The binder covers a stretch of β-strands and their adjoining loops on the target, a pathogenicity island protein. The strands mix aromatic and aliphatic side chains with polar and charged ones, and one loop carries a lysine and an arginine side by side.

Target sequence: MQAVKEDYNLDEQAQRIGLITGISNEIYYCSISYLSTVYLEYIDNTWTAWRESYIPKLNKRTSYKVIATGSFELVLARLKNYLNYIKRSK

The starting binder is an antibody Fv: VH: QVQLQQSGPRLVRPSQTLSLTCAISGDSISSGVYFWSWIRQSPSRGLEWLGRTKVAPVRINDYAVSVKSRITVNPDTSRNQFTLQLNSVTPEDTALYYCARSKVLARIGPFDYWGQGTLVTVSS VL: QSALTQPASVSGSPGQSITISCTGTSSNIGGYDSVSWYQQHPDKAPKVLLYDVSKRASGVSSRFSGSKSGNTASLTISGLQAEDQADYHCSSYGDDYPYVFGGGTKLTVL

All structures and binding outcomes here are computational estimates, and none has been measured. Binder residues carry H: for the heavy chain or L: for the light chain, while target residues have no prefix. Numbering runs sequentially along each chain and follows no antibody scheme.

## Trial 1: H:V33F

Should the binder carry H:V33F, its predicted affinity falls sharply. In CDR-H1, H:Val33 nestles against the target's Gly22, Ile23, Ile27 and Tyr29. With phenylalanine, the complex cannot be modelled reliably, which suggests that the ring is too large for this spot. The starting design stays.

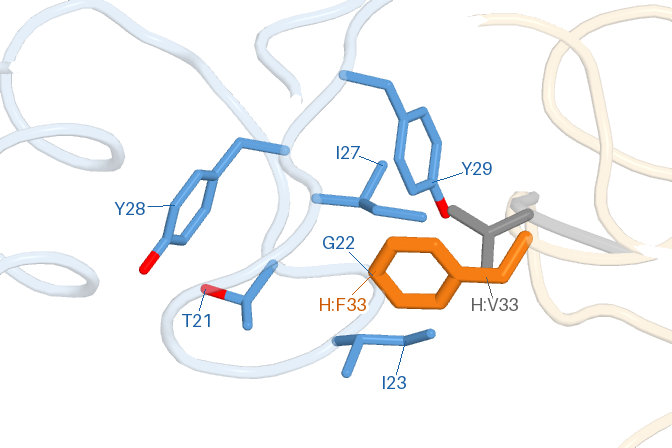
H:V33F laid onto the earlier pose, with the old side chain gray, the new one orange, and target residues including Ile23, Ile27 and Tyr29 blue. Here and below, any dashes link polar atoms that lie close in one sampled model; the discussion ignores those that don't recur across predictions.

## Trial 2: L:Y93E

The predicted consequence of L:Y93E is stronger binding. L:Tyr93 in CDR-L3 only grazes Lys60, whereas glutamate forms a salt bridge with it. Pairing those charges apparently outweighs a lost contact between H:Val104 and Trp50. The swap is carried forward.

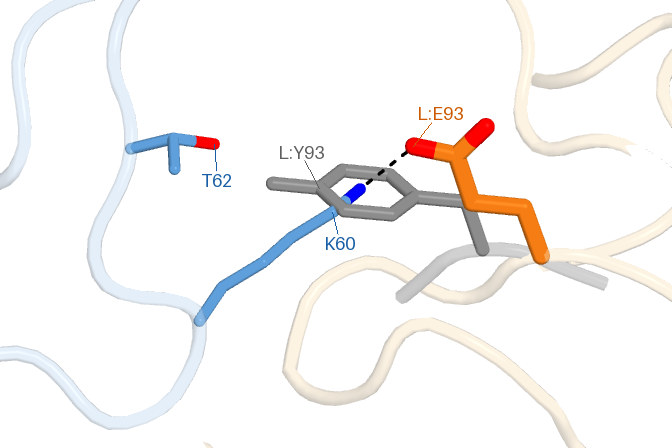
L:Y93E beside the target's Lys60 and Thr62.

## Trial 3: H:K54V

With H:K54V, the binder is predicted to hold the target far less tightly. H:Lys54 in CDR-H2 donates a hydrogen bond to Tyr39. Valine has neither the reach nor the polar tip to do so, a plausible cause, although the variant yields no trustworthy structure to inspect. Lysine stays.

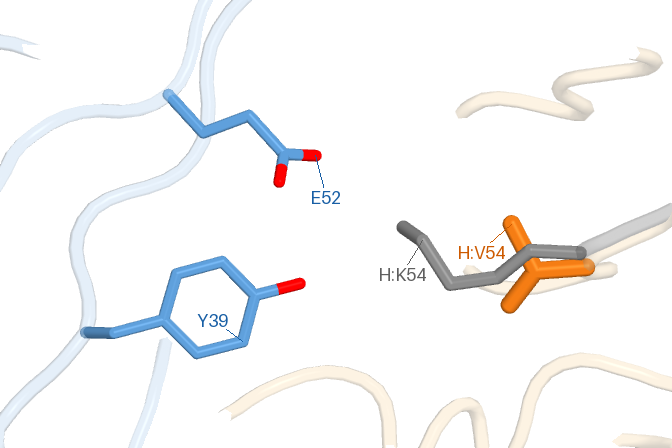
H:K54V laid onto the earlier pose, near the target's Tyr39 and Glu52.

## Trial 4: H:G32W

Consider H:G32W, which greatly impairs computed binding. The backbone of H:Gly32 in CDR-H1 hydrogen-bonds to Tyr29 and Tyr39. Tryptophan probably obstructs such a close approach or distorts the loop, but the variant's placement is too uncertain to tell. The swap is dropped.

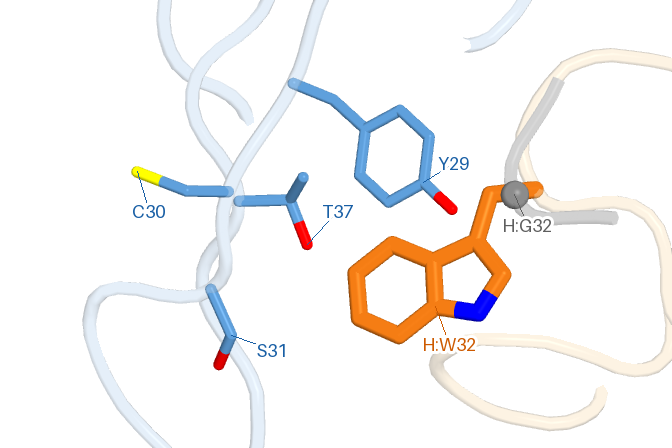
H:G32W with the target's Tyr29, Ser31 and Thr37.

## Trial 5: H:A106F

The H:A106F variant is modelled to engage the target more strongly than the best design so far. H:Ala106 in CDR-H3 touches Trp50 and makes a backbone hydrogen bond to Glu41. Phenylalanine keeps both and also reaches Ile43, Tyr64 and Val66. Covering this hydrophobic patch likely explains the gain, even though the L:Glu93 salt bridge is absent from this model. The swap is kept.

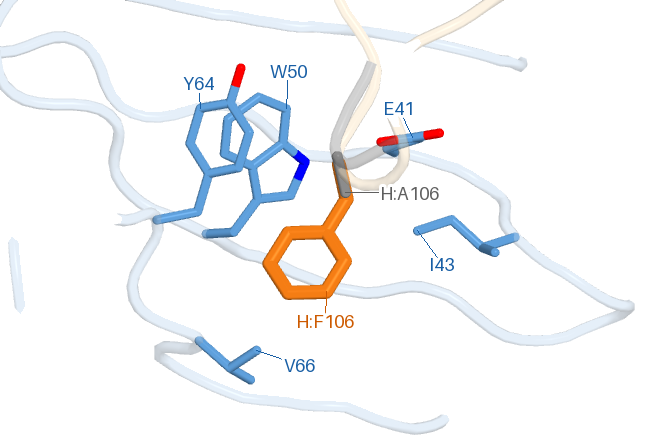
H:A106F among the target's Glu41, Ile43, Trp50, Tyr64 and Val66.

## Trial 6: L:K55Y

Carrying L:K55Y, the binder is expected to bind about as well as the best design so far. L:Lys55 in CDR-L2 forms a salt bridge with Asp44. Tyrosine instead hydrogen-bonds to that aspartate and leans against it, seemingly a fair exchange. Elsewhere, H:Lys68 comes near the similarly charged Arg61. The swap is not adopted.

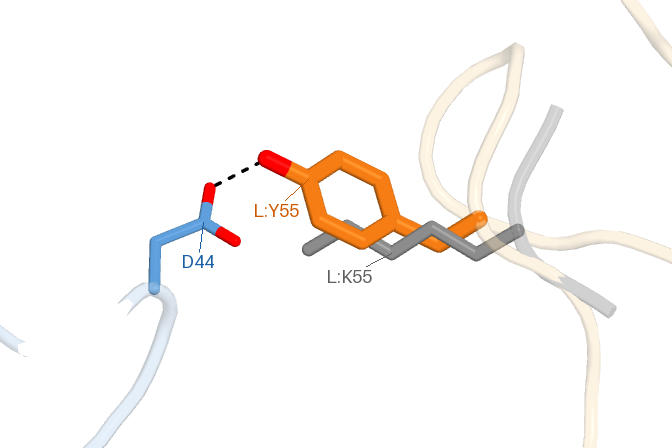
L:K55Y next to the target's Asp44.

## Trial 7: H:V33T and H:I60V

Should the binder carry H:V33T and H:I60V, its predicted affinity holds roughly steady. Threonine, shaped like valine but more polar, keeps the contacts with Gly22 and Ile23 while losing Ile27 and Tyr29. In CDR-H2, H:Val60 rests on Tyr54 as isoleucine does.

Meanwhile H:Lys103 meets Ile27, H:Leu105 meets Ile43, and H:Arg107 loses its salt bridge with Asp44. Small branched residues seem tolerated, though the two swaps could offset each other. Neither is kept.

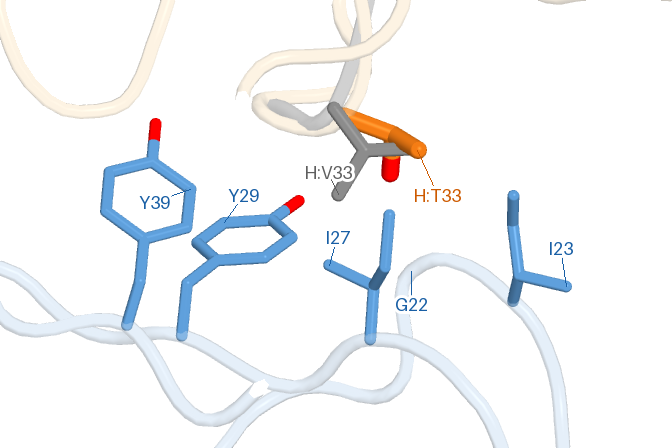
H:V33T with the target's Gly22, Ile23, Ile27 and Tyr29.

## Trial 8: H:P57N

The computed consequence of H:P57N is weaker binding. H:Pro57 in CDR-H2 lies against Tyr29, Ser31 and Thr37, of which asparagine retains only Ser31. H:Val58 also loses touch with Leu35, and H:Asn61 loses its backbone hydrogen bond to Tyr54. This spread of losses suggests that proline's rigid ring shapes the loop as well as supplying contact surface. Proline stays.

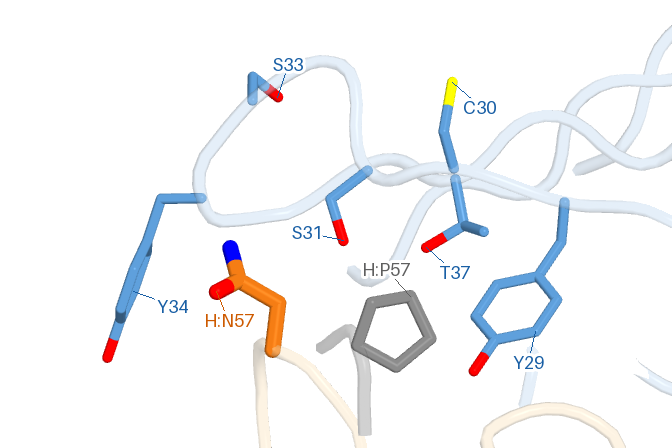
H:P57N near the target's Tyr29, Ser31 and Thr37.

## Trial 9: H:I60D

With H:I60D, the modelled binder holds the target less tightly. Aspartate still meets Tyr54, as H:Ile60 does, but it places a negative charge beside Glu52, and the backbone bond from H:Asn61 to Tyr54 disappears. Repulsion is a likely cause, consistent with neutral valine being tolerated in trial 7. The swap is dropped.

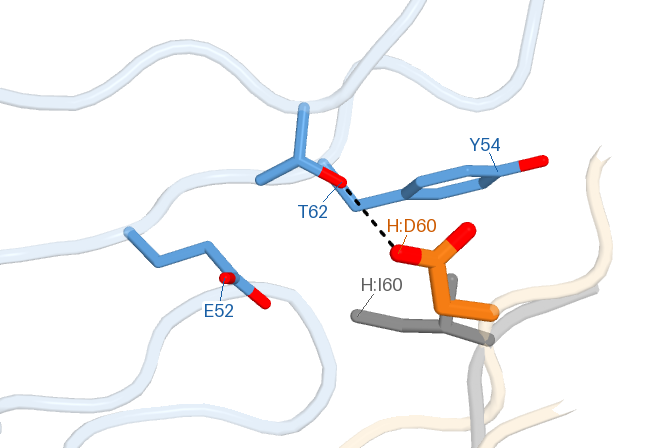
H:I60D with the target's Glu52, Tyr54 and Thr62.

## Trial 10: L:K55N

Consider L:K55N, which hardly moves predicted binding. Asparagine replaces the lysine's salt bridge to Asp44 with a hydrogen bond. H:Arg107 loses its own bridge to Asp44, while H:Tyr34 gains contact with Ile23. Together with trial 6, this implies that a neutral hydrogen-bonding residue suffices here. Lysine remains in place.

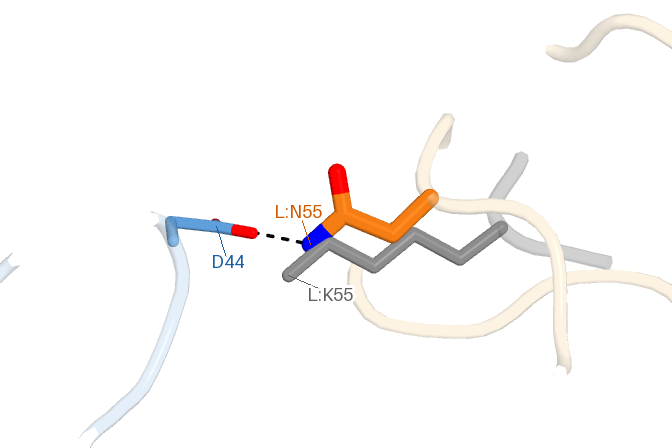
L:K55N beside the target's Asp44.

## Trial 11: H:V58I

The H:V58I variant is predicted to engage the target about as strongly as the best design so far. At this CDR-H2 position, valine and isoleucine both lie along Tyr34, Leu35 and Ser36, so the extra carbon finds no new partner. H:Gly32 loses its backbone bond to Tyr39 with little apparent cost. Valine stays.

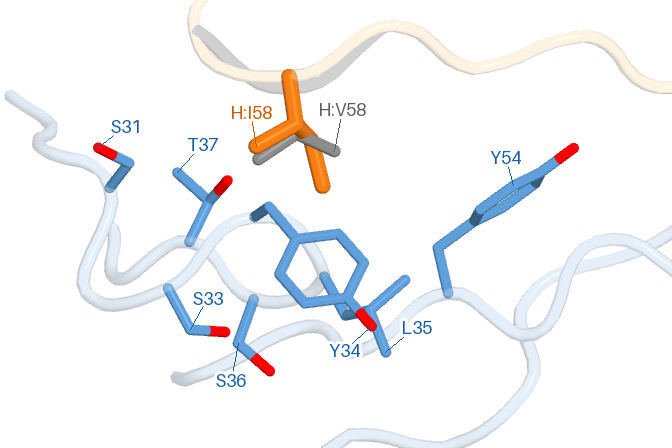
H:V58I alongside the target's Tyr34, Leu35 and Ser36.

## Trial 12: H:L105A

Carrying H:L105A, the binder is expected to bind more strongly than the best design so far. H:Leu105 in CDR-H3 presses against Glu41, whereas alanine only brushes Glu41 and Trp50. The framework residue H:Val65 also picks up a contact with Asn59. A bulky hydrocarbon is a poor partner for a carboxylate, so trimming it may leave Glu41 better solvated. The swap is carried forward.

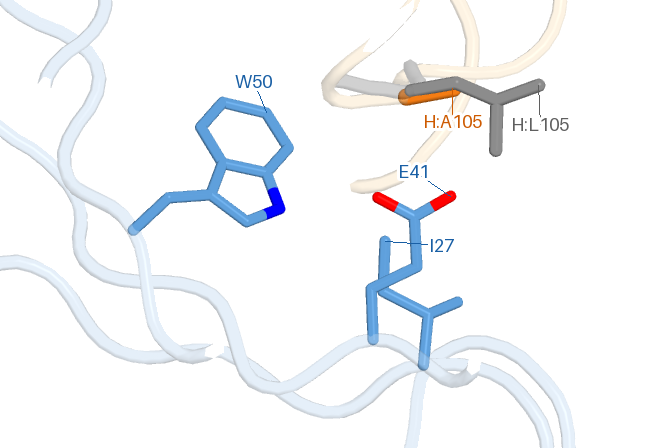
H:L105A near the target's Ile27, Glu41 and Trp50.

## Trial 13: H:N61I and L:Y97W

Should the binder carry H:N61I and L:Y97W, its predicted affinity rises. In CDR-H2, H:Ile61 keeps the backbone hydrogen bond that asparagine makes to Tyr54 and adds one to Arg61. Neighbouring H:Asp62 now rests against Arg61 and hydrogen-bonds to its backbone. In CDR-L3, L:Trp97 only skims Lys60, like the tyrosine before it.

The contacts hint that the heavy chain sits better against the target's loop, but neither swap is tested alone, so the gain belongs to the pair. Both are kept.

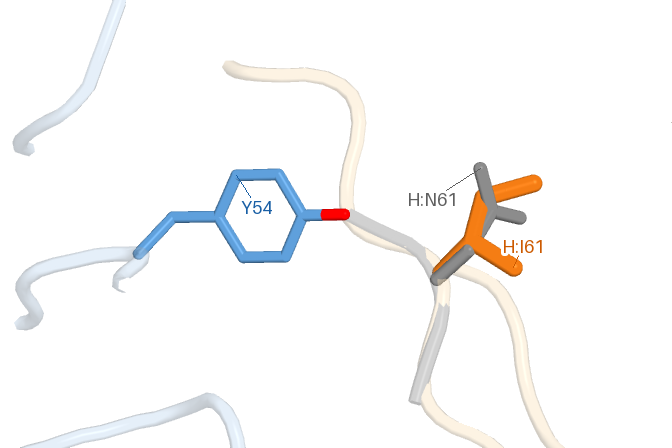
H:N61I with the target's Tyr54.

## Trial 14: H:K103Y

The modelled consequence of H:K103Y is weaker binding. H:Lys103 in CDR-H3 touches Ile23, and tyrosine extends this to Ile27. Farther away, H:Asp62 loses its hydrogen bond to Arg61 and L:Asp96 leaves Asn59, although H:Lys68 also draws away from the like charge of Arg61.

The local contacts do not explain the decline. The distant losses may matter, as may removing a positive charge that pairs with Glu26 in the starting model. Lysine stays.

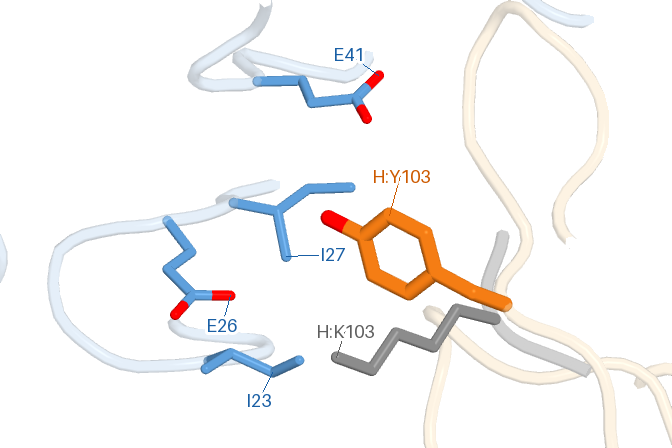
H:K103Y among the target's Ile23, Glu26, Ile27 and Glu41.

## Trial 15: H:K54R and H:R107H

With H:K54R and H:R107H, the binder is predicted to hold the target less tightly. H:Arg54 preserves the lysine's hydrogen bond to Tyr39 and salt bridge with Glu52. In CDR-H3, H:Arg107 pairs with Asp44, but the shorter, mostly neutral histidine finds no lasting partner. Also lost are the contacts of H:Ile60 with Glu52 and L:Pro98 with Lys60, and the hydrogen bond from H:Asp62 to Arg61.

Blaming histidine is tempting, yet the same Asp44 bridge vanishes in trials 7 and 10 without a net penalty. Either swap could be responsible, and neither is kept.

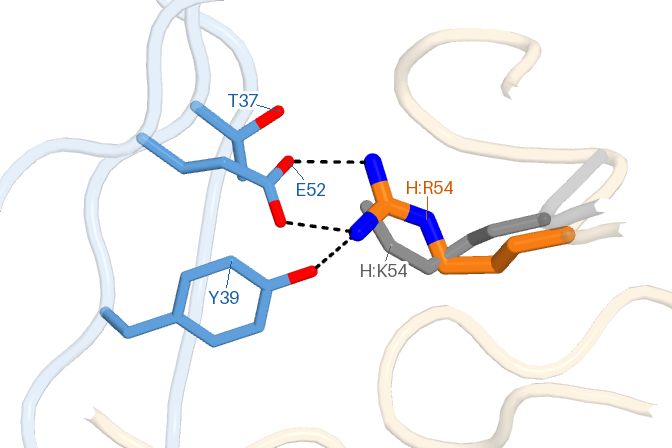
H:K54R with the target's Thr37, Tyr39 and Glu52.

## The best design and what the target favors

The best design overall carries L:Y93E, H:A106F, H:L105A, H:N61I and L:Y97W. Its interface is confidently modelled, and its predicted binding is far stronger than that of the start.

Its sequence: VH: QVQLQQSGPRLVRPSQTLSLTCAISGDSISSGVYFWSWIRQSPSRGLEWLGRTKVAPVRIIDYAVSVKSRITVNPDTSRNQFTLQLNSVTPEDTALYYCARSKVAFRIGPFDYWGQGTLVTVSS VL: QSALTQPASVSGSPGQSITISCTGTSSNIGGYDSVSWYQQHPDKAPKVLLYDVSKRASGVSSRFSGSKSGNTASLTISGLQAEDQADYHCSSEGDDWPYVFGGGTKLTVL

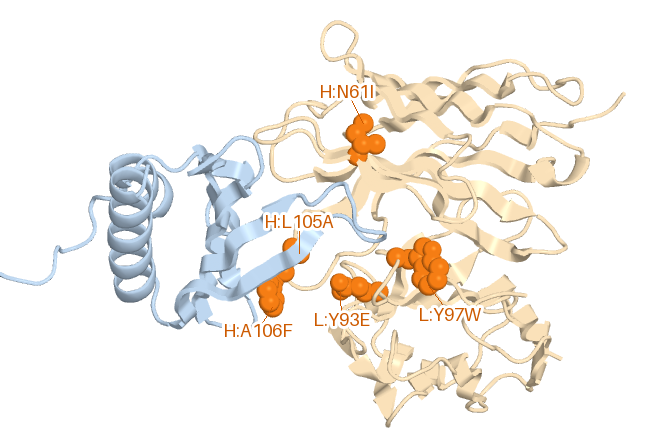
The whole final complex, with the target pale blue, the binder pale orange, and side chains that differ from the start as orange spheres.

The predictions favor a close fit by the heavy chain around Tyr29, with glycine at H:32, a small branched residue at H:33 and proline at H:57. Large aromatics at the first two positions are best avoided. Bulk pays at H:106, where phenylalanine covers Trp50, Tyr64 and Val66, while alanine is preferred to leucine at H:105, beside Glu41.

They also favor complementary charge: lysine at H:54 for Tyr39 and Glu52, glutamate at L:93 for Lys60, and an aliphatic residue at H:60, where an acid would face Glu52. Lysine is preferred to tyrosine at H:103, and H:Ile61 and L:Trp97 are favored as a pair. There is more freedom at H:58, which accepts valine or isoleucine, and at L:55, where lysine, tyrosine and asparagine each reach Asp44 with similar predicted binding.